The target is the bacterial hydrogenase maturation peptidase HycI.

Target sequence: MAYISKKEYCVGKTTLHKFVDCLSSNAVFIGVGNELSGDDGFGPRLIERVKPALSERAIDGGLAPENWTGPIIKLAPDTLIIADAVAFGGKAGEIRLLKPEDLESGFPSTHGPGLSSFIEYMRQSLPKIEIIILAVQPKRTGFGEPMSEAVERAIEEIIEAVRK

Starting minibinder sequence: SIIDRYIEQFLRDNAGATHATPEQPRRIAAHAAEFAAFLKRLGGPVPEFNREHREAHRAFLRRVGDSESLLREFDRRIDAVLAA

Co-folded model of the target and the binder:
């Protein structure tokens, strides 16, 4: 992850190949978001789809990822991957791998300060852990709104990459 | 119903909890207030939601050992929605 350059966080197959490489090692995959609020359901929906393959290493953190720190620490992962909707200025449904520092530089996450606190706690608890954000650019996040077609397609692309 | 789906989401989100965190009361209350404002906009039953949300908290409160702070913060925020 330290290798990600400006070129590497352009959309495409390279992003998903890097994600799958991270996921294939000692990883925990946690989804954050509100499944009742349009594209903010990206994380939970993705976790639902991969749970059969990943079992306890796929966690639906919903709006309260901090409730799952104990289970994550017991699994002792080398990499924690957080799936989240992030308004990083891309096209709707665009997928990017971000570092926690990218969120601190002002990209709005729907979970801002709460996610930062969760990440800091995980780093203190597992000092060697690598933390990566699998981000999708949302189109809409209004409460009661359905997920956009663009984000649904992004989920399908990710699932296809996981299946190889 | 939409209230039932909200309650089920709350229970799922908190199923792994073994301890309350300092930010939980604020985040739970903010999310519940957002949902209550949504119900109010649609003419839906905010008092019924308030009663059902309190009932759903019981297992969570027993598991994490938090006294009643989440319910009090929730009530204050719901009262603000009703007053607006």
């Amino acid at each position: 992850m330290a290798y990600i350059s400006k070129k590497e966080y352009c959309v495409g197959k390279t992003t998903l190949h890097k994600f799958v490489d991270c996921l294939s090692s000692n990883a925990v995959f946690i989804g954050v978001g509100n499944e009742l609020s349009g594209d903010d359901g990206f994380g939970p929906r993705l976790i639902e789809r991969v749970k059969p393959a990943l079992s306890e290493r796929a966690i639906d953190g919903g709006l309260a990822p901090e409730n799952w720190t104990g289970p994550i620490i017991k699994l002792a992962p080398d990499t924690l991957i957080i799936a989240d909707a992030v308004a990083f200025g891309g096209k709707a449904g665009e997928i990017r791998l971000l570092k926690p520092e990218d969120l601190e530089s002002g990209f709005p996450s729907t979970h801002g300060p709460g996610l930062s606190s969760f990440i800091e706690y995980m780093r203190q608890s597992l000092p060697k852990i690598e933390i990566i954000i699998l981000a999708v650019q949302p189109k809409r996040t209004g409460f009661g709104e359905p997920m956009s077609e663009a984000v649904e397609r992004a989920i399908e692309e990710i699932i296809e990459a996981v299946r190889k | 119903s939409i209230i039932d789906r909200y309650i089920e989401q709350f229970l799922r989100d908190n199923a792994g909890a073994t301890h309350a965190t300092p930010e939980q009361p604020r985040r739970i209350a903010a999310h519940a207030a957002e949902f209550a404002a949504f119900l109010k906009r649609l003419g839906g039953p905010v008092p019924e939601f308030n009663r059902e949300h309190r009932e759903a908290h019981r297992a969570f409160l027993r598991r994490v050992g938090d006294s009643e702070s989440l319910l009090r913060e929730f009530d204050r925020r719901i009262d603000a929605v009703l007053a607006a």

All structures and binding outcomes described here are computed predictions, not measurements.

What does D13S do to the starting binder? D13 lies in helix 1, and its contacts are unknown because the starting design has no reliable pose on the target.

Prediction: The candidate is more likely to bind, by the model, and becomes the incumbent, the design to beat. S13 hydrogen bonds to the backbone of target L63, and its own backbone hydrogen bonds to target W68. A small, neutral hydroxyl probably suits this spot better than a carboxylate, which is costly to bury and may be repelled by target D60.

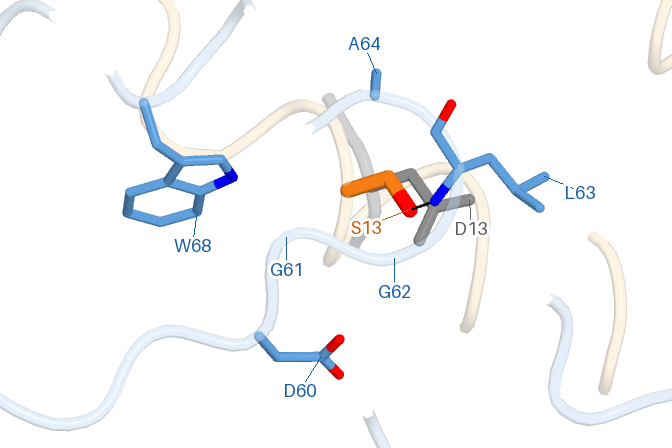
D13S near target D60, G62, L63 and W68, with the old side chain in gray, the new one in orange and target residues in blue. Only one of the repeated predictions is pictured each time, with dashes for its possible hydrogen bonds; the discussion ignores those that don't recur across predictions.

How does H57S+D66G compare with that incumbent? Binder H57 is in helix 3 and D66 is in a loop, and neither keeps steady contact with the target.

Prediction: The model finds this candidate far more likely to bind, and both mutations are carried forward. The new residues make no steady contact either, but binder Y6 now packs against target L63 and binder Q9 against target N34. The effect seems indirect, perhaps through the way the helices settle, and neither mutation can be credited alone.

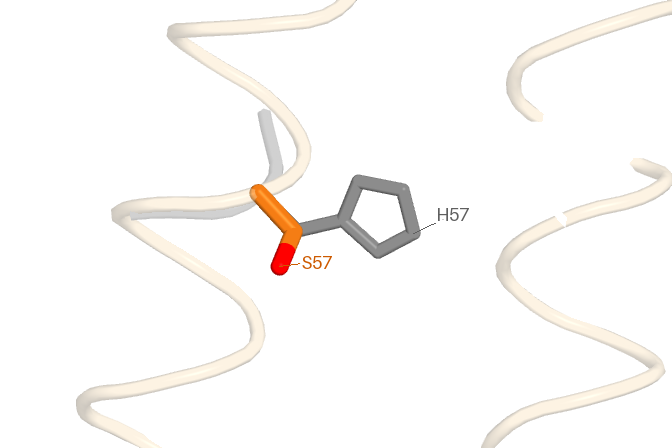
H57S, with no target residue close enough to draw.

What happens with E34L? Binder E34, in helix 2, only grazes target F143.

Prediction: Binding is far less likely, by the model, so E34 stays. The candidate has no reliable pose. Leucine might seem a natural neighbor for an aromatic ring, and the slight original contact does not explain so large a loss.

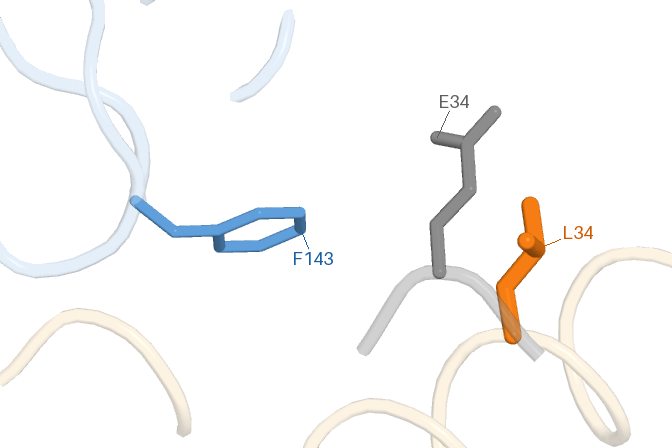
E34L beside target F143, laid onto the earlier design's pose.

How does S13D+F38V fare? Binder S13 rests against target G62 and L63 and hydrogen bonds with L63 and W68. Binder F38, in helix 2, lies against target F143 and G144.

Prediction: This candidate is far less likely to bind, by the model, and is dropped. As with the starting design, which also has D13, no clear pose emerges. The returning charge is a likely cause, though valine also removes a broad packing surface.

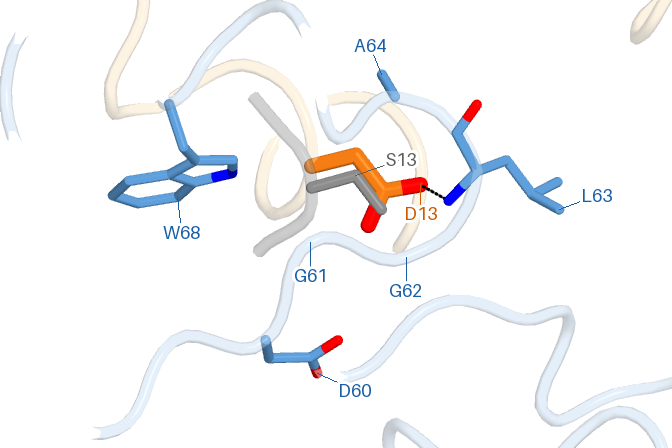
S13D near target D60, G62, L63 and W68.

What about E34D+F35W, side by side in helix 2? Binder E34 brushes target F143, while binder F35 packs against target L36 and F143.

Prediction: The model rates binding far less likely, and the incumbent stands. It cannot place the candidate with confidence. Tryptophan may be too bulky here, or the shorter aspartate may weaken the helix.

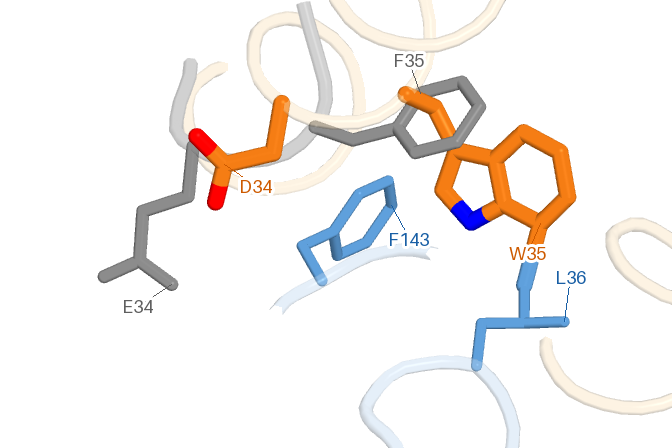
E34D+F35W near target L36 and F143.

What comes of F38Y+G44L? Binder F38 covers target F143 and G144, and binder G44 sits in a loop with no steady target contact.

Prediction: The pair is more likely to bind, by the model, and joins the incumbent. Y38 keeps the same packing partners, L44 makes no steady contact, and binder F35 loses touch with target L36. Tyrosine preserves the ring while adding a polar tip, and leucine may restrict the loop, but the contacts do not reveal which matters.

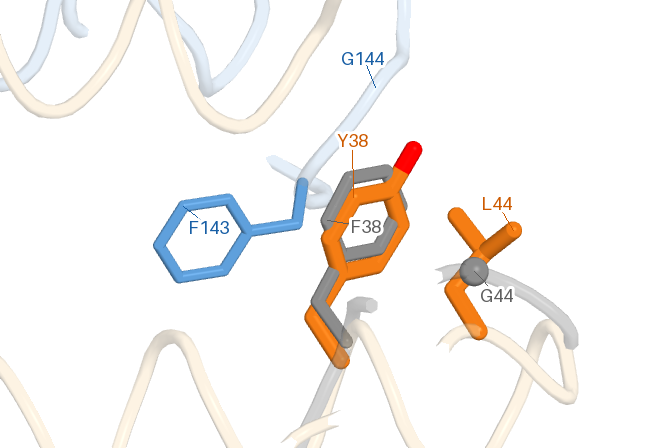
F38Y+G44L, with target F143 and G144.

How does the binder respond to Y6F+A15S in helix 1? Its Y6 packs against target L36 and L63, and its A15 against target W68.

Prediction: The model considers it less likely to bind, so neither mutation is kept. F6 retains target L36 but loses L63, S15 only skims W68, and binder H31 loses its hydrogen bond to the target L63 backbone. The tyrosine hydroxyl may help seat the binder around L63, while serine may offer W68 a poorer surface than alanine does.

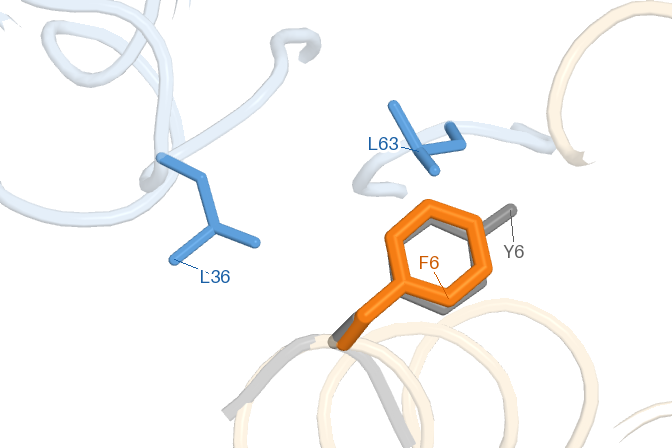
Y6F beside target L36 and L63.

What is the effect of R12M+N14V, also in helix 1? Binder R12 forms salt bridges with target E35 and D60, and binder N14 hydrogen bonds to target N67.

Prediction: With these mutations the design is far less likely to bind, by the model, and it is set aside. No dependable pose remains. Methionine has no charge and valine no hydrogen bonding side chain, so the loss of either polar anchor could be responsible.

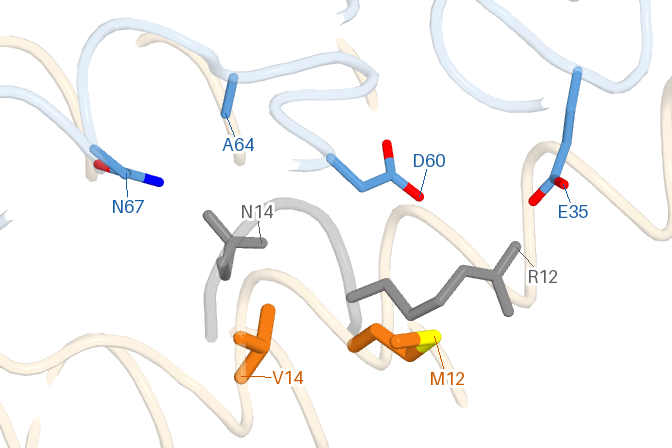
R12M+N14V near target E35, D60 and N67, laid onto the earlier design's pose.

Where does I2V+R12N lead? Binder I2, at the start of helix 1, leans on target L36, and binder R12 pairs with the acidic target E35 and D60.

Prediction: It is far less likely to bind, by the model, and the incumbent is unchanged. V2 has no steady contact, and N12 only brushes target D60 and W68. Binder Y6, S13 and Q24 also lose contacts with target L63, G62 and N67, respectively. Both replacements probably lack reach, and asparagine cannot supply arginine's charge.

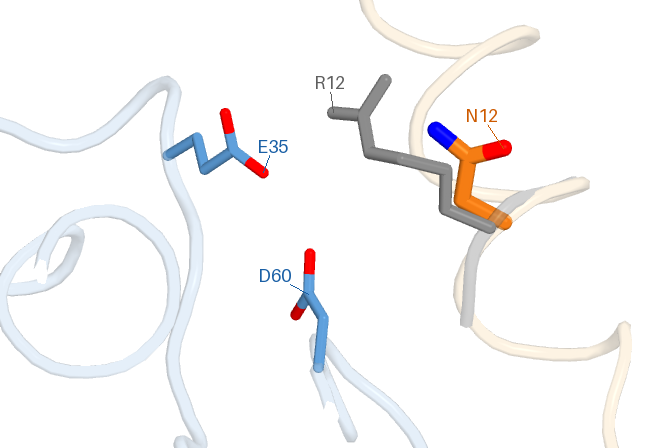
R12N near target E35 and D60.

What does A15K do on its own? Binder A15 lies against the ring of target W68.

Prediction: The candidate is about as likely to bind as the incumbent, by the model, and A15 is retained. K15 still packs against target W68. Lysine's hydrocarbon stem can presumably stand in for the methyl group while its charge stays in water.

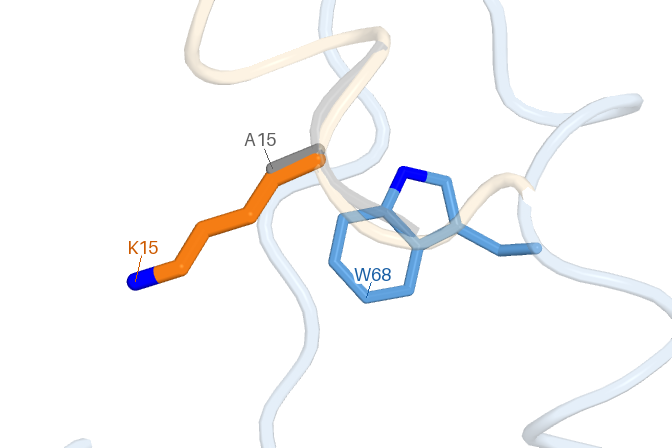
A15K beside target W68.

How does R12E+R27Y compare? Binder R12 bridges to target E35 and D60, while binder R27, in helix 2, packs against target E66 and forms a salt bridge with it.

Prediction: The model makes this candidate far less likely to bind, and it goes no further. It has no settled pose. Glutamate would face like charges, and tyrosine cannot replace the ion pair with target E66, so the binder probably loses its electrostatic match to this acidic surface.

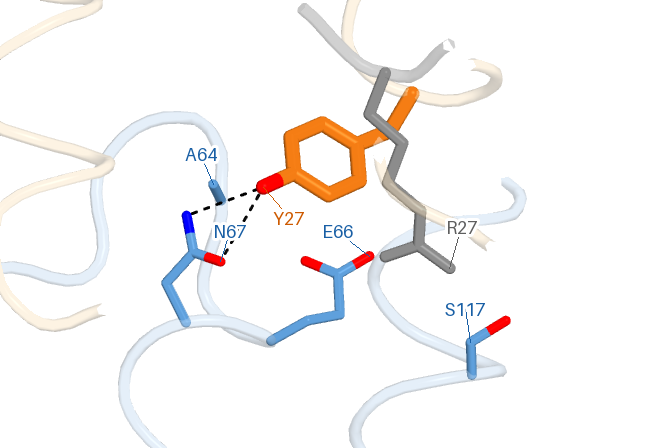
R27Y near target A64, E66, N67 and S117.

What follows from F35Q+F60E? Binder F35 packs against target F143, and binder F60, in helix 3, makes only glancing contact with target N67.

Prediction: Binding becomes far less likely, by the model, and both phenylalanines stay. The candidate finds no convincing pose. Polar replacements give up the aromatic packing on target F143 and may also disturb the binder's own core.

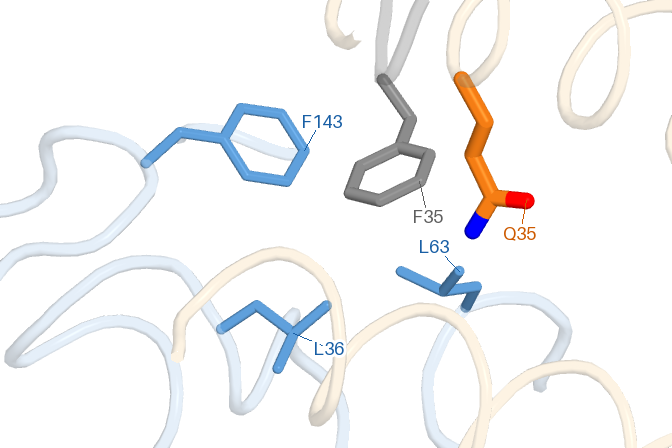
F35Q near target L36, L63 and F143, laid onto the earlier design's pose.

And I2A+F60L? Binder I2 rests on target L36, and binder F60 lightly touches target N67.

Prediction: This pair is far less likely to bind, by the model, and is not adopted. Neither new residue holds a steady contact. Binder A17 and Q24 lose their hydrogen bonds to target N67, although the S13 backbone gains one. Alanine seems too short to reach target L36, as valine did, and a smaller residue at binder position 60 may shift the region facing N67.

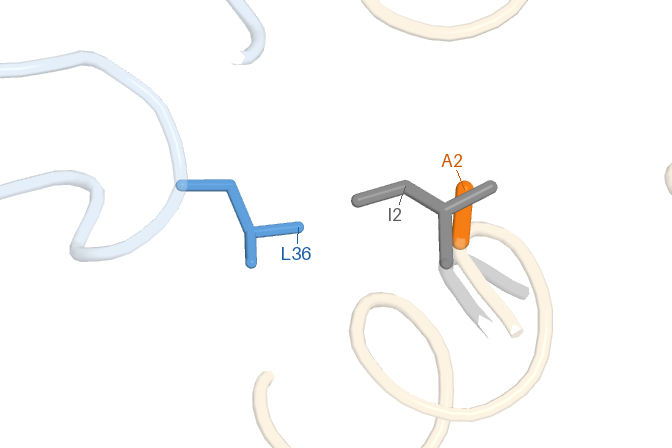
I2A beside target L36.

What changes with Q9N+Y38S? Binder Q9, in helix 1, hydrogen bonds to target N34 and the E35 backbone, and packs against both residues and L63. Binder Y38 covers target F143 and G144.

Prediction: By the model, the candidate is far less likely to bind, and the incumbent remains. N9 only grazes target E35 and L36, and S38 keeps F143 but loses G144. Binder I2 and L42 pick up target F143, while binder Y6 and S13 lose their hold on target L63. The shorter side chains appear to let the binder slip toward F143.

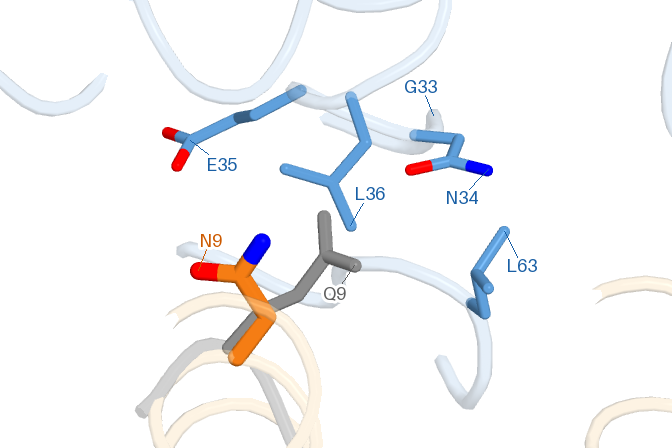
Q9N near target N34, E35, L36 and L63.

How does S13P+E34D turn out? Binder S13 nestles against target G62 and L63 with hydrogen bonds to L63 and W68, and binder E34 just touches target F143.

Prediction: The model judges it far less likely to bind, so it is discarded. Its placement is uncertain. Proline lacks the hydroxyl and tends to distort a helix, but E34D may contribute too, since every mutation tried at binder position 34 accompanies a lost pose.

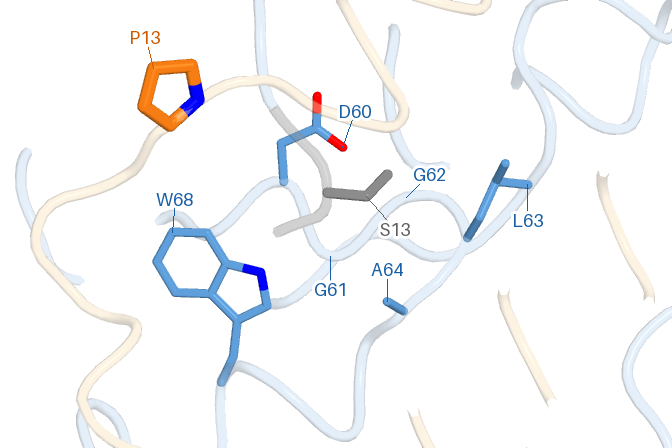
S13P near target G62, L63 and W68, laid onto the earlier design's pose.

What does G16F+H31I bring? Binder G16, in the loop after helix 1, skims target N67, W68 and P71. Binder H31, in helix 2, packs against target L63 and hydrogen bonds to its backbone.

Prediction: The result is far less likely to bind, by the model, and neither mutation is carried forward. No reliable pose is found. Phenylalanine may crowd the loop or upset a turn that needs glycine, and isoleucine cannot make histidine's hydrogen bond.

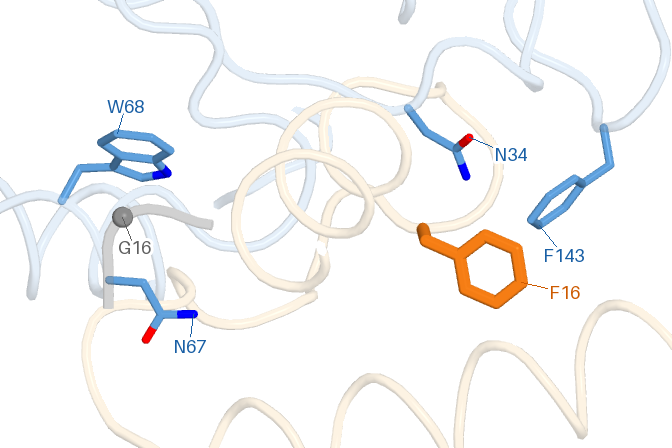
G16F near target N34, N67, W68 and F143, laid onto the earlier design's pose.

What happens with H31L+F35V? Binder H31 holds target L63 by packing and a hydrogen bond, and binder F35 lies against target F143.

Prediction: The model again finds binding far less likely, leaving the incumbent in place. Both new residues keep their packing partners, but the hydrogen bond from position 31 disappears. Binder A17 and Q24 lose their bonds to target N67, while binder I2 gains target F143 and the S13 backbone bonds to N67. Hydrophobic contact alone seems insufficient to preserve the fit.

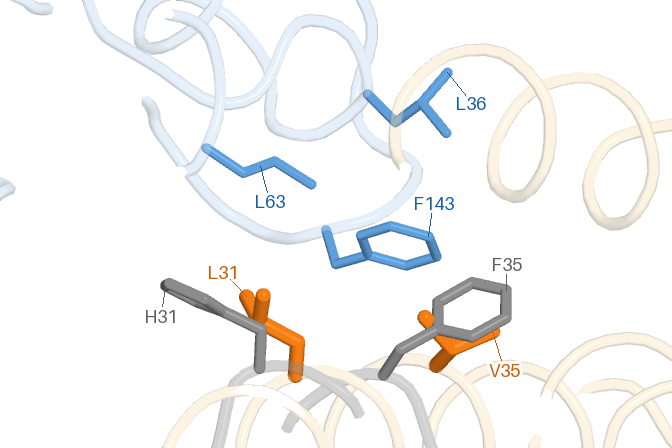
H31L+F35V near target L36, L63 and F143.

The best design overall carries D13S+F38Y+G44L+H57S+D66G. By the model, it is far more likely to bind than the starting design, and its interface is predicted with confidence.

Final sequence: SIIDRYIEQFLRSNAGATHATPEQPRRIAAHAAEFAAYLKRLGLPVPEFNREHREASRAFLRRVGGSESLLREFDRRIDAVLAA

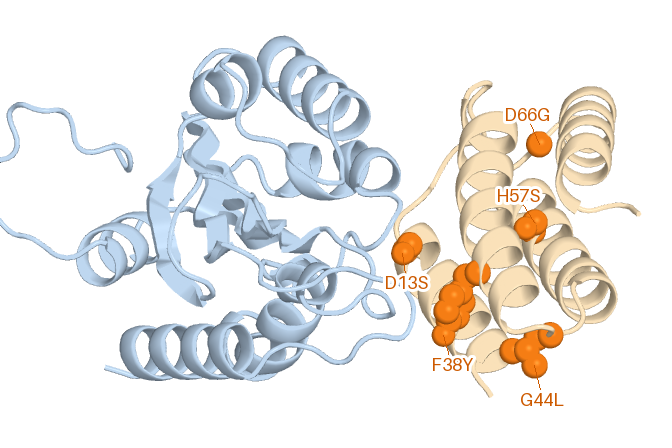
The final complex, with the target in pale blue, the binder in pale orange and side chains that differ from the start as orange spheres.

Against HycI, the predictions favor a binder whose first two helices combine specific polar contacts with hydrophobic packing. The polar side calls for a small, neutral hydroxyl at binder position 13 and a histidine at 31, both bonding to the target L63 backbone, and a glutamine at 9 long enough to reach target N34 and E35. Binder R12 and R27 supply positive charge for target E35, D60 and E66, while binder N14, Q24 and the A17 backbone hydrogen bond to target N67.

For packing, the predictions favor binder I2, R5 and Y6 against target L36, with Y6 also reaching L63, and aromatic rings at binder positions 35 and 38 against target F143. Binder position 15 accepts alanine or lysine beside target W68. Positions away from the interface matter too, as H57S+D66G shows.

The predictions disfavor aspartate or proline at binder position 13, loss of either salt-bridging arginine, shorter side chains at 2 and 9, bulk at 16, nonpolar replacements at 31, and changes to E34, F35 or F60. Most of these appear only in paired mutations, so their individual costs remain inferences.